# Reading a minibinder against (d)CMP kinase

The target is (d)CMP kinase from Gigaspora rosea.

Target sequence: MINIAIDGPTASGKTTVGKLIAENFNYQFIDTENILNEINTIIKNLSEEDYFYSEQQAAKLSKNVELCEKINSFLCEITKEKGFVVVGRDVTFNILPDAEIKIFLSADIDIRALRRARQLKLNNITNDIWLDILNQDSKSFALIEEAKKVSKIIDTTNLTLANIVDMVLTQLTN

Starting binder sequence: SIEEIVREAARSDDVVDVFRKLIRVQNSEDADEEERKAIKAAILRLLGYDDDISEAAAEILRRFQ

All structures and outcomes here are computed predictions, and none has been measured in an experiment.

## Arg20→Leu and Asp50→Phe

With Arg20→Leu and Asp50→Phe, would the binder be predicted to hold the target more firmly? No, far less firmly. In the starting design, our first parent, binder Arg20 lies against target Ile78, and binder Asp50 forms a salt bridge with target Lys63. Both become hydrophobic, and the variant cannot be placed reliably on the target. Either substitution could be responsible, and neither is kept.

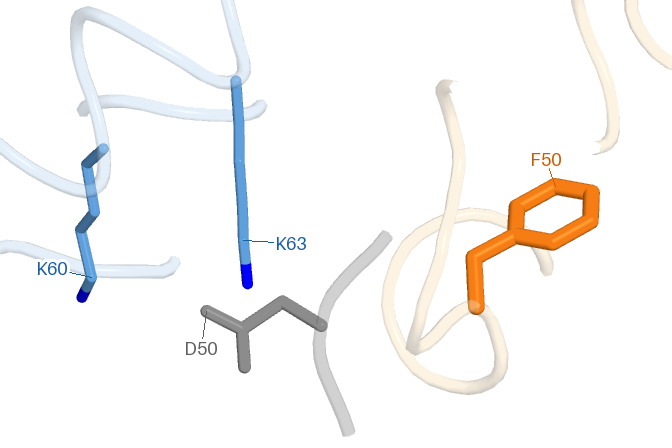
Asp50→Phe near target Lys60 and Lys63, with the variant laid onto the parent's pose (old side chain gray, new one orange, target residues blue). In every panel, a dashed line is a polar contact in that particular model; the text counts only contacts that most of the models share.

## Val16→Ile and Tyr49→Phe

Would Val16→Ile and Tyr49→Phe disrupt predicted binding? No, they enhance it. On the binder's second helix, Val16 only grazes the target, whereas the larger isoleucine settles against target Phe74 and Ile78. In the loop after the third helix, Phe49 loses the backbone hydrogen bond that Tyr49 makes to target Lys63, but extends its packing from Lys63 and Leu67 to Glu66 and Lys70. Broader nonpolar contact at either site may explain the gain. This variant becomes the parent.

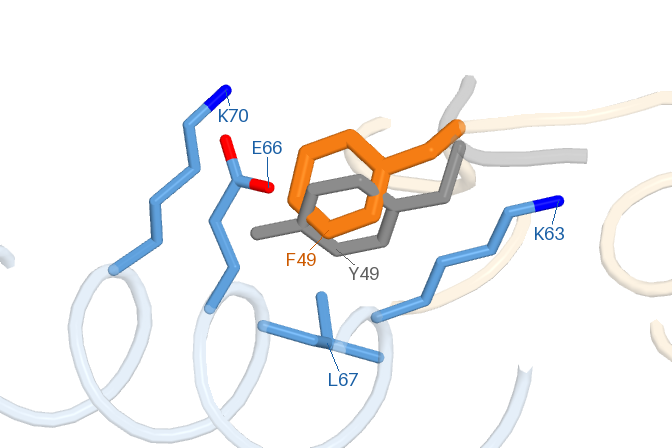
Tyr49→Phe with target Lys63, Glu66, Leu67 and Lys70.

## Lys37→Gln and Asp52→Leu

True or false: Lys37→Gln and Asp52→Leu strengthen predicted binding. False; it is essentially unchanged. Binder Gln37 keeps target Ile42 but loses Glu38. In the loop, Leu52 gives up a salt bridge with target Lys60, escapes the like charge of target Asp50, packs against Ile43 and Lys63, and forms a backbone hydrogen bond with Lys44. Gains and losses may cancel, and the parent stays.

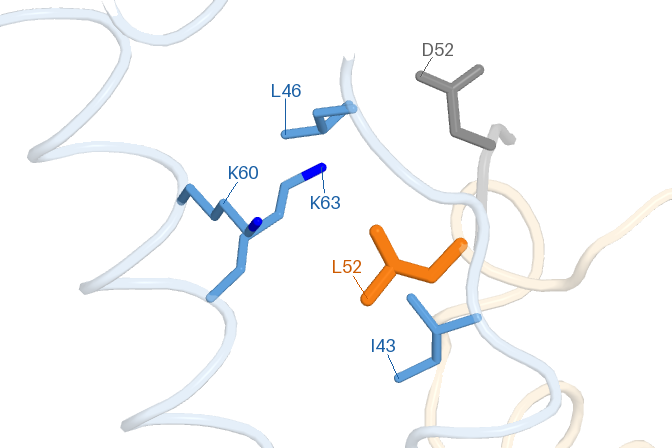
Asp52→Leu with target Ile43, Leu46, Lys60 and Lys63.

## Ile16→His and Leu47→Met

Should we expect Ile16→His and Leu47→Met to leave binding intact, or change it? Change it, for the worse, the prediction says. Binder His16 keeps target Phe74 but trades Ile78 for Glu77. Met47, on the third helix, adds target Lys70 and Ile71 to the Leu67 and Phe74 that leucine touches. More contact is evidently no guarantee: polar histidine may suit this oily patch poorly, or flexible methionine may cost more to hold still. Both are dropped.

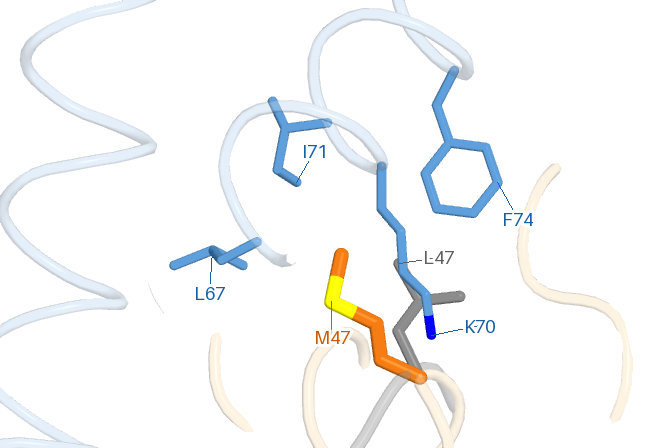
Leu47→Met with target Leu67, Lys70, Ile71 and Phe74.

## Gln26→His and Asn27→Leu

Would a binder carrying Gln26→His and Asn27→Leu be expected to grip more firmly? No, much less firmly, and no trustworthy pose emerges. In the parent, binder Gln26 hydrogen-bonds to target Asn34 and the backbone of Asp31, while Asn27 bonds to the backbone of Phe29 in a target strand. Leucine's side chain cannot hydrogen-bond and histidine has a different reach, so this polar edge plausibly comes undone. The parent stands.

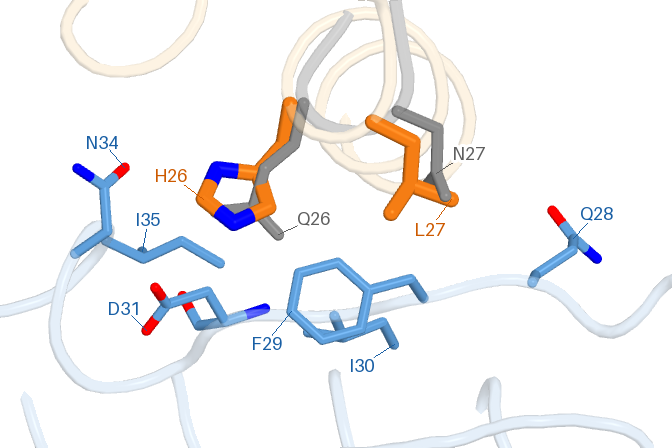
Gln26→His and Asn27→Leu, laid onto the parent's pose, near target Phe29, Asp31 and Asn34.

## Val15→Leu, Gln26→Phe and Leu44→Phe

Would Val15→Leu, Gln26→Phe and Leu44→Phe disrupt binding in the model? Yes, severely, leaving the binder without a dependable position. The parent's Val15 touches target Phe74, its Gln26 bonds to Asp31 and Asn34, and its Leu44 fits against Ile39, Ile42 and Leu67. All three side chains grow, so crowding is a reasonable guess, as is the loss of glutamine's hydrogen bonds. None is carried forward.

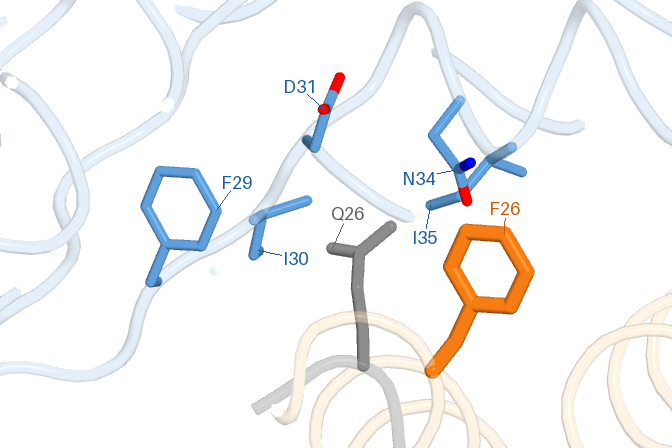
Gln26→Phe, laid onto the parent's pose, near target Asp31, Asn34 and Ile35.

## Val15→Pro and Lys40→Tyr

True or false: Val15→Pro and Lys40→Tyr strengthen computed binding. True, it improves. Binder Pro15 keeps valine's contact with target Phe74, and proline often suits the start of a helix. On the third helix, Tyr40 gives up lysine's hydrogen bond to target Asn34 and lies across Ile35, Glu38 and Ile39. A ring may cover those isoleucines better than a charged chain, though the two substitutions are not separated. This is the new parent, in which binder Gln26 has also lost its bond to target Asn34.

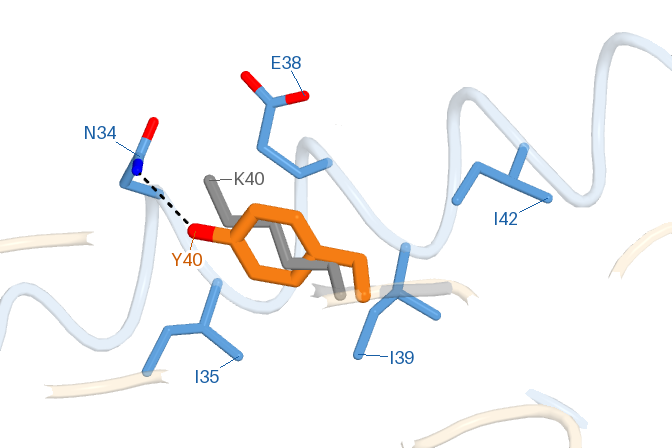
Lys40→Tyr with target Asn34, Ile35, Glu38 and Ile39.

## Phe19→Gln and Ile53→Phe

Are Phe19→Gln and Ile53→Phe predicted to leave binding intact, or change it? Change it, for the worse. Binder Phe19, on the second helix, nestles among target Ile71, Phe74, Leu75 and Ile78. Glutamine bonds to the backbone of Ile71 but packs against only Phe74 and Leu75. In the loop, Phe53 adds target Lys60 to its contacts with Ile43 and Leu46. A polar amide in a hydrophobic hollow seems the likelier cost, and the parent stays.

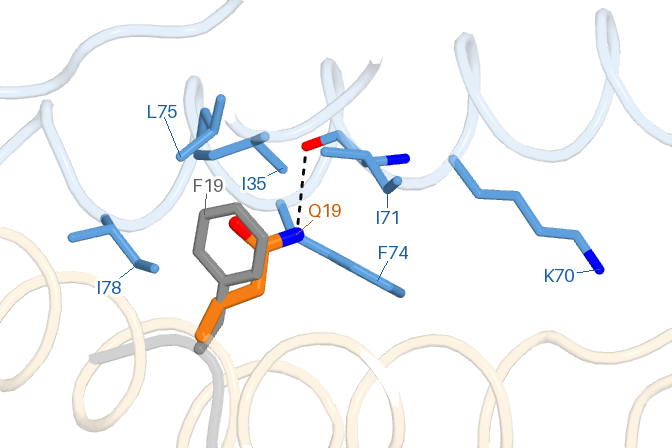
Phe19→Gln with target Ile71, Phe74, Leu75 and Ile78.

## Asp50→Phe

Given Asp50→Phe alone, would the modelled binder hold on more firmly? No, about as firmly as before. The binder's salt bridge with target Lys63 gives way to packing against the same lysine, so the bridge appears dispensable. This casts suspicion on Arg20→Leu, or the combination, in the first variant, although the parent has changed since then. The substitution is not kept.

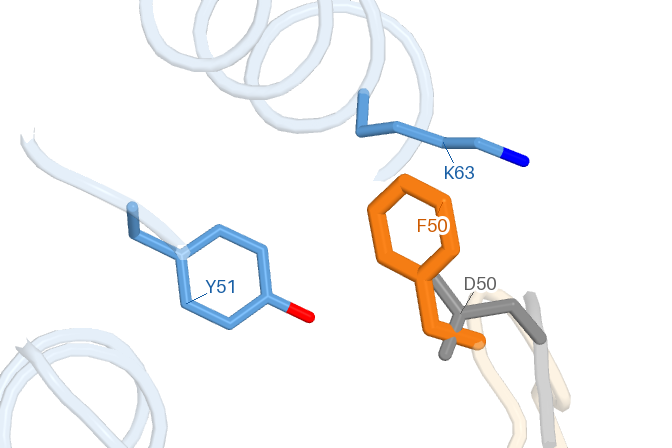
Asp50→Phe with target Tyr51 and Lys63.

## Asp52→Glu

Would Asp52→Glu disrupt predicted binding? No, it looks undisturbed. Binder Asp52 now only brushes target Leu46, and the longer glutamate brings its negative charge near target Asp50. Any repulsion seems mild, perhaps because water screens charges at the rim of an interface. The parent is retained.

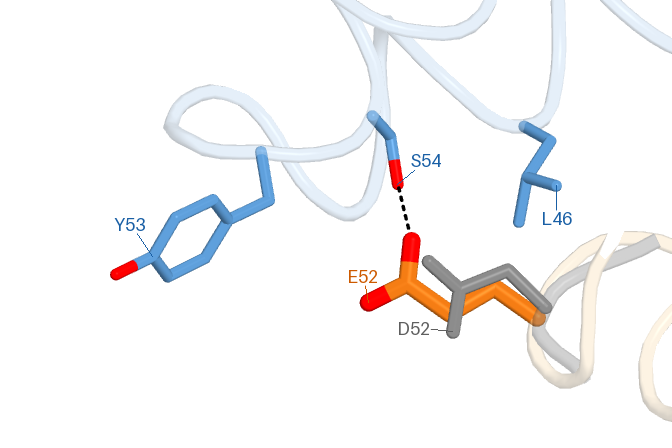
Asp52→Glu with target Leu46, Tyr53 and Ser54.

## Phe19→Tyr and Leu22→Phe

True or false: Phe19→Tyr and Leu22→Phe strengthen modelled binding. False; it gets much weaker, and the binder shifts on the target. Binder Tyr19 leaves target Ile71 and Leu75, touching Ile30 and bonding to the backbone of Phe29 instead. Binder Phe22 hardly reaches target Ile35, against which leucine packs. The hydroxyl's need for a partner, or the extra bulk at position 22, may pull the helix out of place. Both are discarded.

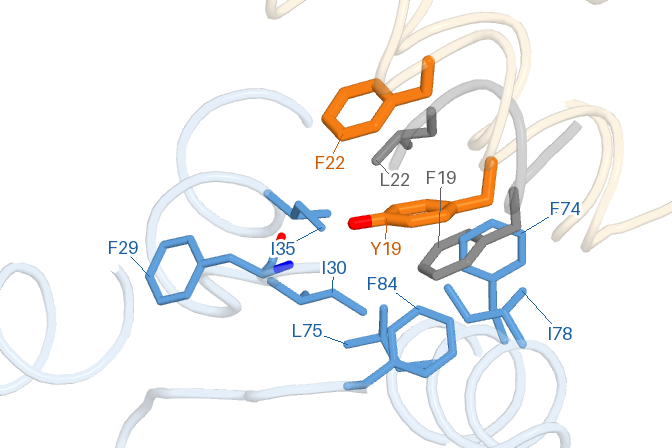
Phe19→Tyr and Leu22→Phe with target Phe29, Ile30, Ile35, Phe74, Leu75 and Ile78.

## Gln26→Thr and Tyr40→Phe

Should Gln26→Thr and Tyr40→Phe leave predicted binding intact, or change it? Leave it intact. Binder Gln26 only skims the target in this parent, and threonine makes no lasting contact. Binder Phe40 covers the same target Ile35, Glu38 and Ile39 as tyrosine, which suggests that the ring matters more than its hydroxyl. The parent stays.

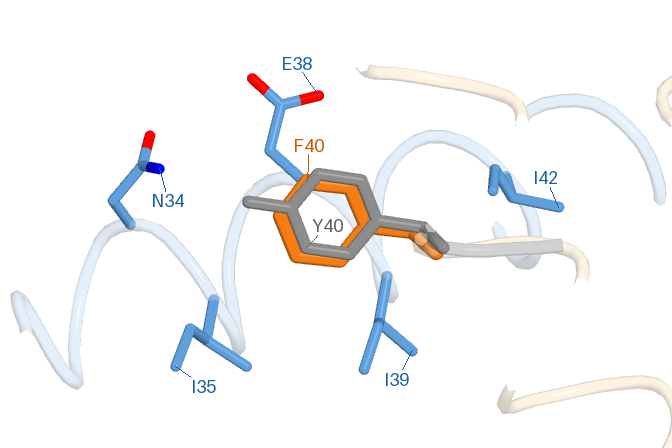
Tyr40→Phe with target Ile35, Glu38 and Ile39.

## Ile23→Leu and Leu44→Met

With Ile23→Leu and Leu44→Met, would the binder be expected to hold more firmly? No, less firmly. Binder residue 23 still touches target Ile30, and residue 44 still touches Ile39 and Ile42, so their contacts do not explain the decline. Nearby, binder Asn27 stops packing against target Phe29, a possible sign of altered fit. Neither substitution is kept.

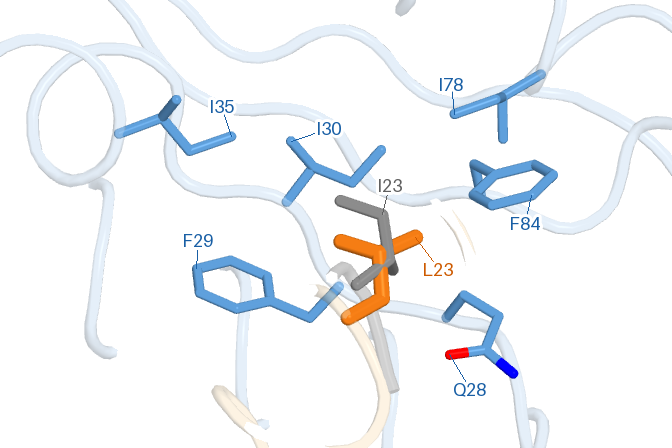
Ile23→Leu with target Phe29, Ile30, Ile35 and Ile78.

## Ile23→Leu and Phe49→Arg

Would Ile23→Leu and Phe49→Arg disrupt computed binding? Yes, it weakens. Binder Arg49 loses the ring's packing on target Glu66 and Leu67 and puts a positive charge near Lys70. Binder Leu23 keeps target Ile30, but Asn27 again loses its packing on target Phe29. The recurrence hints that isoleucine's branching fits better, though charge repulsion could also account for this result. The parent stands.

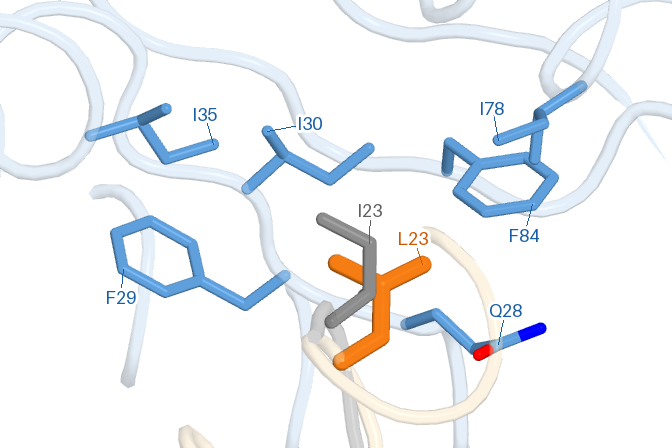
Ile23→Leu with target Gln28, Phe29, Ile30 and Ile35.

## Gln26→Tyr and Asp50→Tyr

True or false: Gln26→Tyr and Asp50→Tyr strengthen predicted binding. False; it gets far weaker, with no credible pose. The parent's Gln26 sits lightly beside target Asp31, Asn34 and Ile35, and its Asp50 pairs with Lys63. Since position 50 tolerates phenylalanine, suspicion falls on position 26, where every ring tried accompanies a lost pose while small threonine does not. Space there may be tight. Both substitutions are dropped.

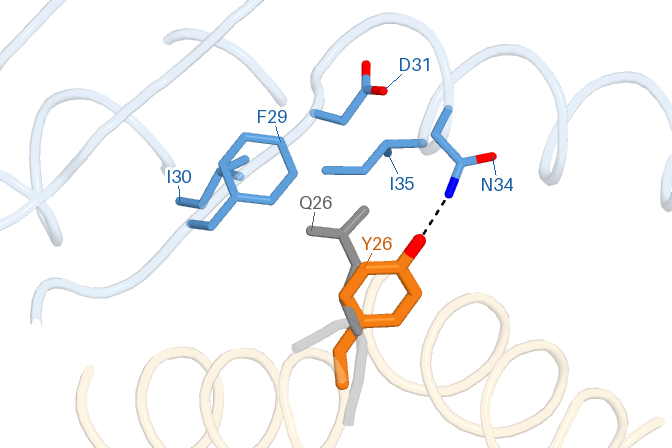
Gln26→Tyr, laid onto the parent's pose, near target Asp31, Asn34 and Ile35.

## Asn27→Phe

Should we expect Asn27→Phe to leave modelled binding intact, or change it? Change it, for the worse. The binder's new ring touches target Lys19, Phe29, Asp31 and Asn34, but cannot make asparagine's hydrogen bond to the Phe29 backbone. Packing on these mostly polar neighbors apparently does not replace that bond, a reading that also fits the earlier Asn27→Leu variant. Asparagine stays.

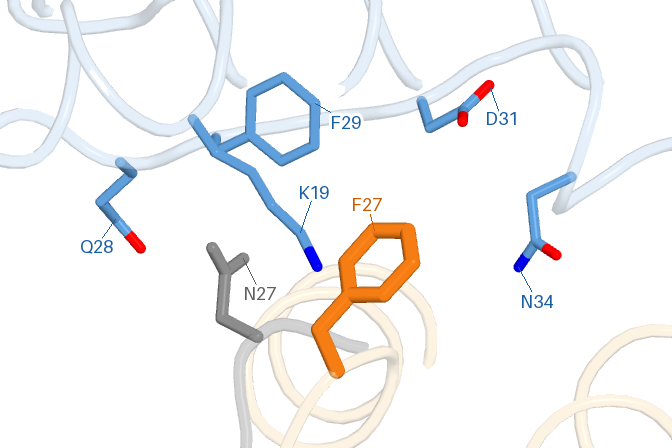
Asn27→Phe with target Lys19, Phe29, Asp31 and Asn34.

## Asp50→Glu

Would Asp50→Glu be predicted to give the binder a firmer hold? Yes, a firmer one. Curiously, binder Glu50 loses the salt bridge with target Lys63 and has no steady partner. New backbone hydrogen bonds appear around it, from binder Asp51 and Asp52 to target Lys44 and from binder Leu47 to target Lys70. The benefit is probably indirect, through a loop that settles differently. This variant becomes the parent.

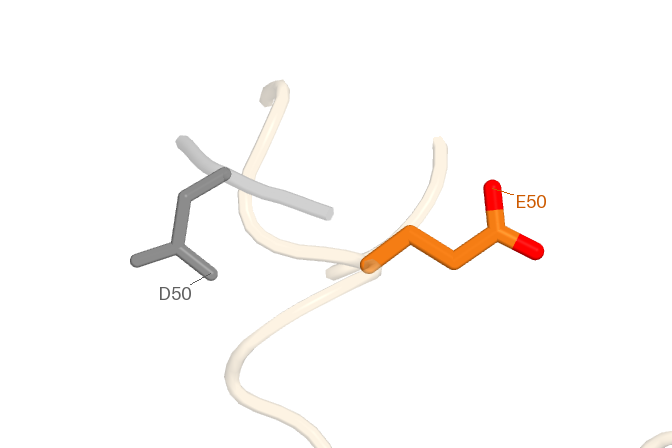
Asp50→Glu, with the earlier binder laid onto the variant's pose and no target residue close enough to draw.

## Val18→Ala, Asp51→Glu and Asp52→Leu

Would Val18→Ala, Asp51→Glu and Asp52→Leu disrupt predicted binding? No, they enhance it. Binder residue 18 has no steady target contact before or after. Binder residues 51 and 52 both keep their backbone bonds to target Lys44, while the salt bridge with Lys63 passes from Asp52 to Glu51. Glutamate may reach that lysine more comfortably, but no single substitution can be credited, and Asp52→Leu has already appeared in a neutral variant. All three enter the new parent.

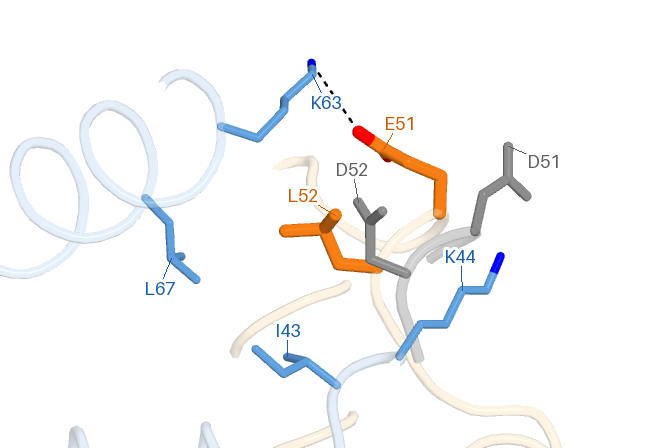
Asp52→Leu and Asp51→Glu with target Ile43, Lys44, Lys63 and Leu67.

## Phe19→Trp and Ile53→Val

True or false: Phe19→Trp and Ile53→Val strengthen computed binding. False; it gets weaker. Binder Trp19 adds target Ile35 and Ile71 to Phe74, Leu75 and Ile78, while binder Arg20 loses its contact with Ile78. Binder residue 53 only grazes target Ile42 and Lys44 either way. Tryptophan may overfill a hollow that suits phenylalanine, though valine's share is unknown. The parent stays.

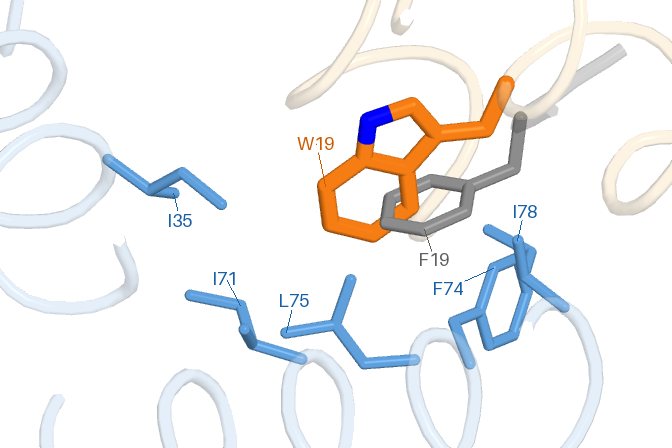
Phe19→Trp with target Ile35, Ile71, Phe74, Leu75 and Ile78.

## What this target wants from a binder

The best design carries Val15→Pro, Val16→Ile, Val18→Ala, Lys40→Tyr, Tyr49→Phe, Asp50→Glu, Asp51→Glu and Asp52→Leu. It is predicted to bind far better than the starting design, with a confidently modelled interface.

Final binder sequence: SIEEIVREAARSDDPIDAFRKLIRVQNSEDADEEERKAIYAAILRLLGFEELISEAAAEILRRFQ

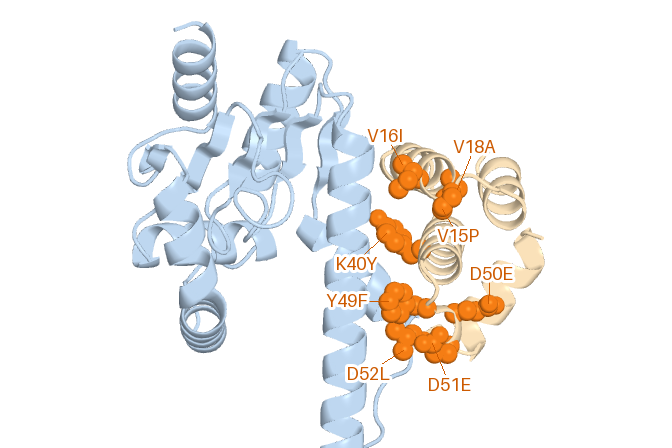
The whole final complex, with the target pale blue, the binder pale orange and the side chains that differ from the start as orange spheres.

The predictions favor closely fitted hydrophobic side chains across two target helices. Binder Pro15, Ile16, Phe19 and Leu47 gather around target Phe74, with Phe19 also reaching Leu75 and Ile78. Binder Ile23 meets target Ile30, Ile35 and Ile78. An aromatic ring at binder position 40 covers target Ile35 and Ile39, while binder Leu44 and Phe49 extend the packing to target Ile42 and Leu67.

At the edges, they favor polar partners. Binder Asn27 bonds to the backbone of target Phe29, binder Arg20 and Arg24 pair with target Glu81, and binder Arg36 pairs with target Glu38. With glutamate at position 50, the binder's loop makes backbone bonds to target Lys44, and its Glu51 reaches target Lys63.

The clearest warning is against trading binder Asn27 for a hydrophobic ring. Variants with several substitutions also suggest avoiding rings at binder position 26, polar or larger replacements for Phe19, leucine at 20 or 23, and positive charge at 49. Throughout, the predictions appear to favor fit over added bulk.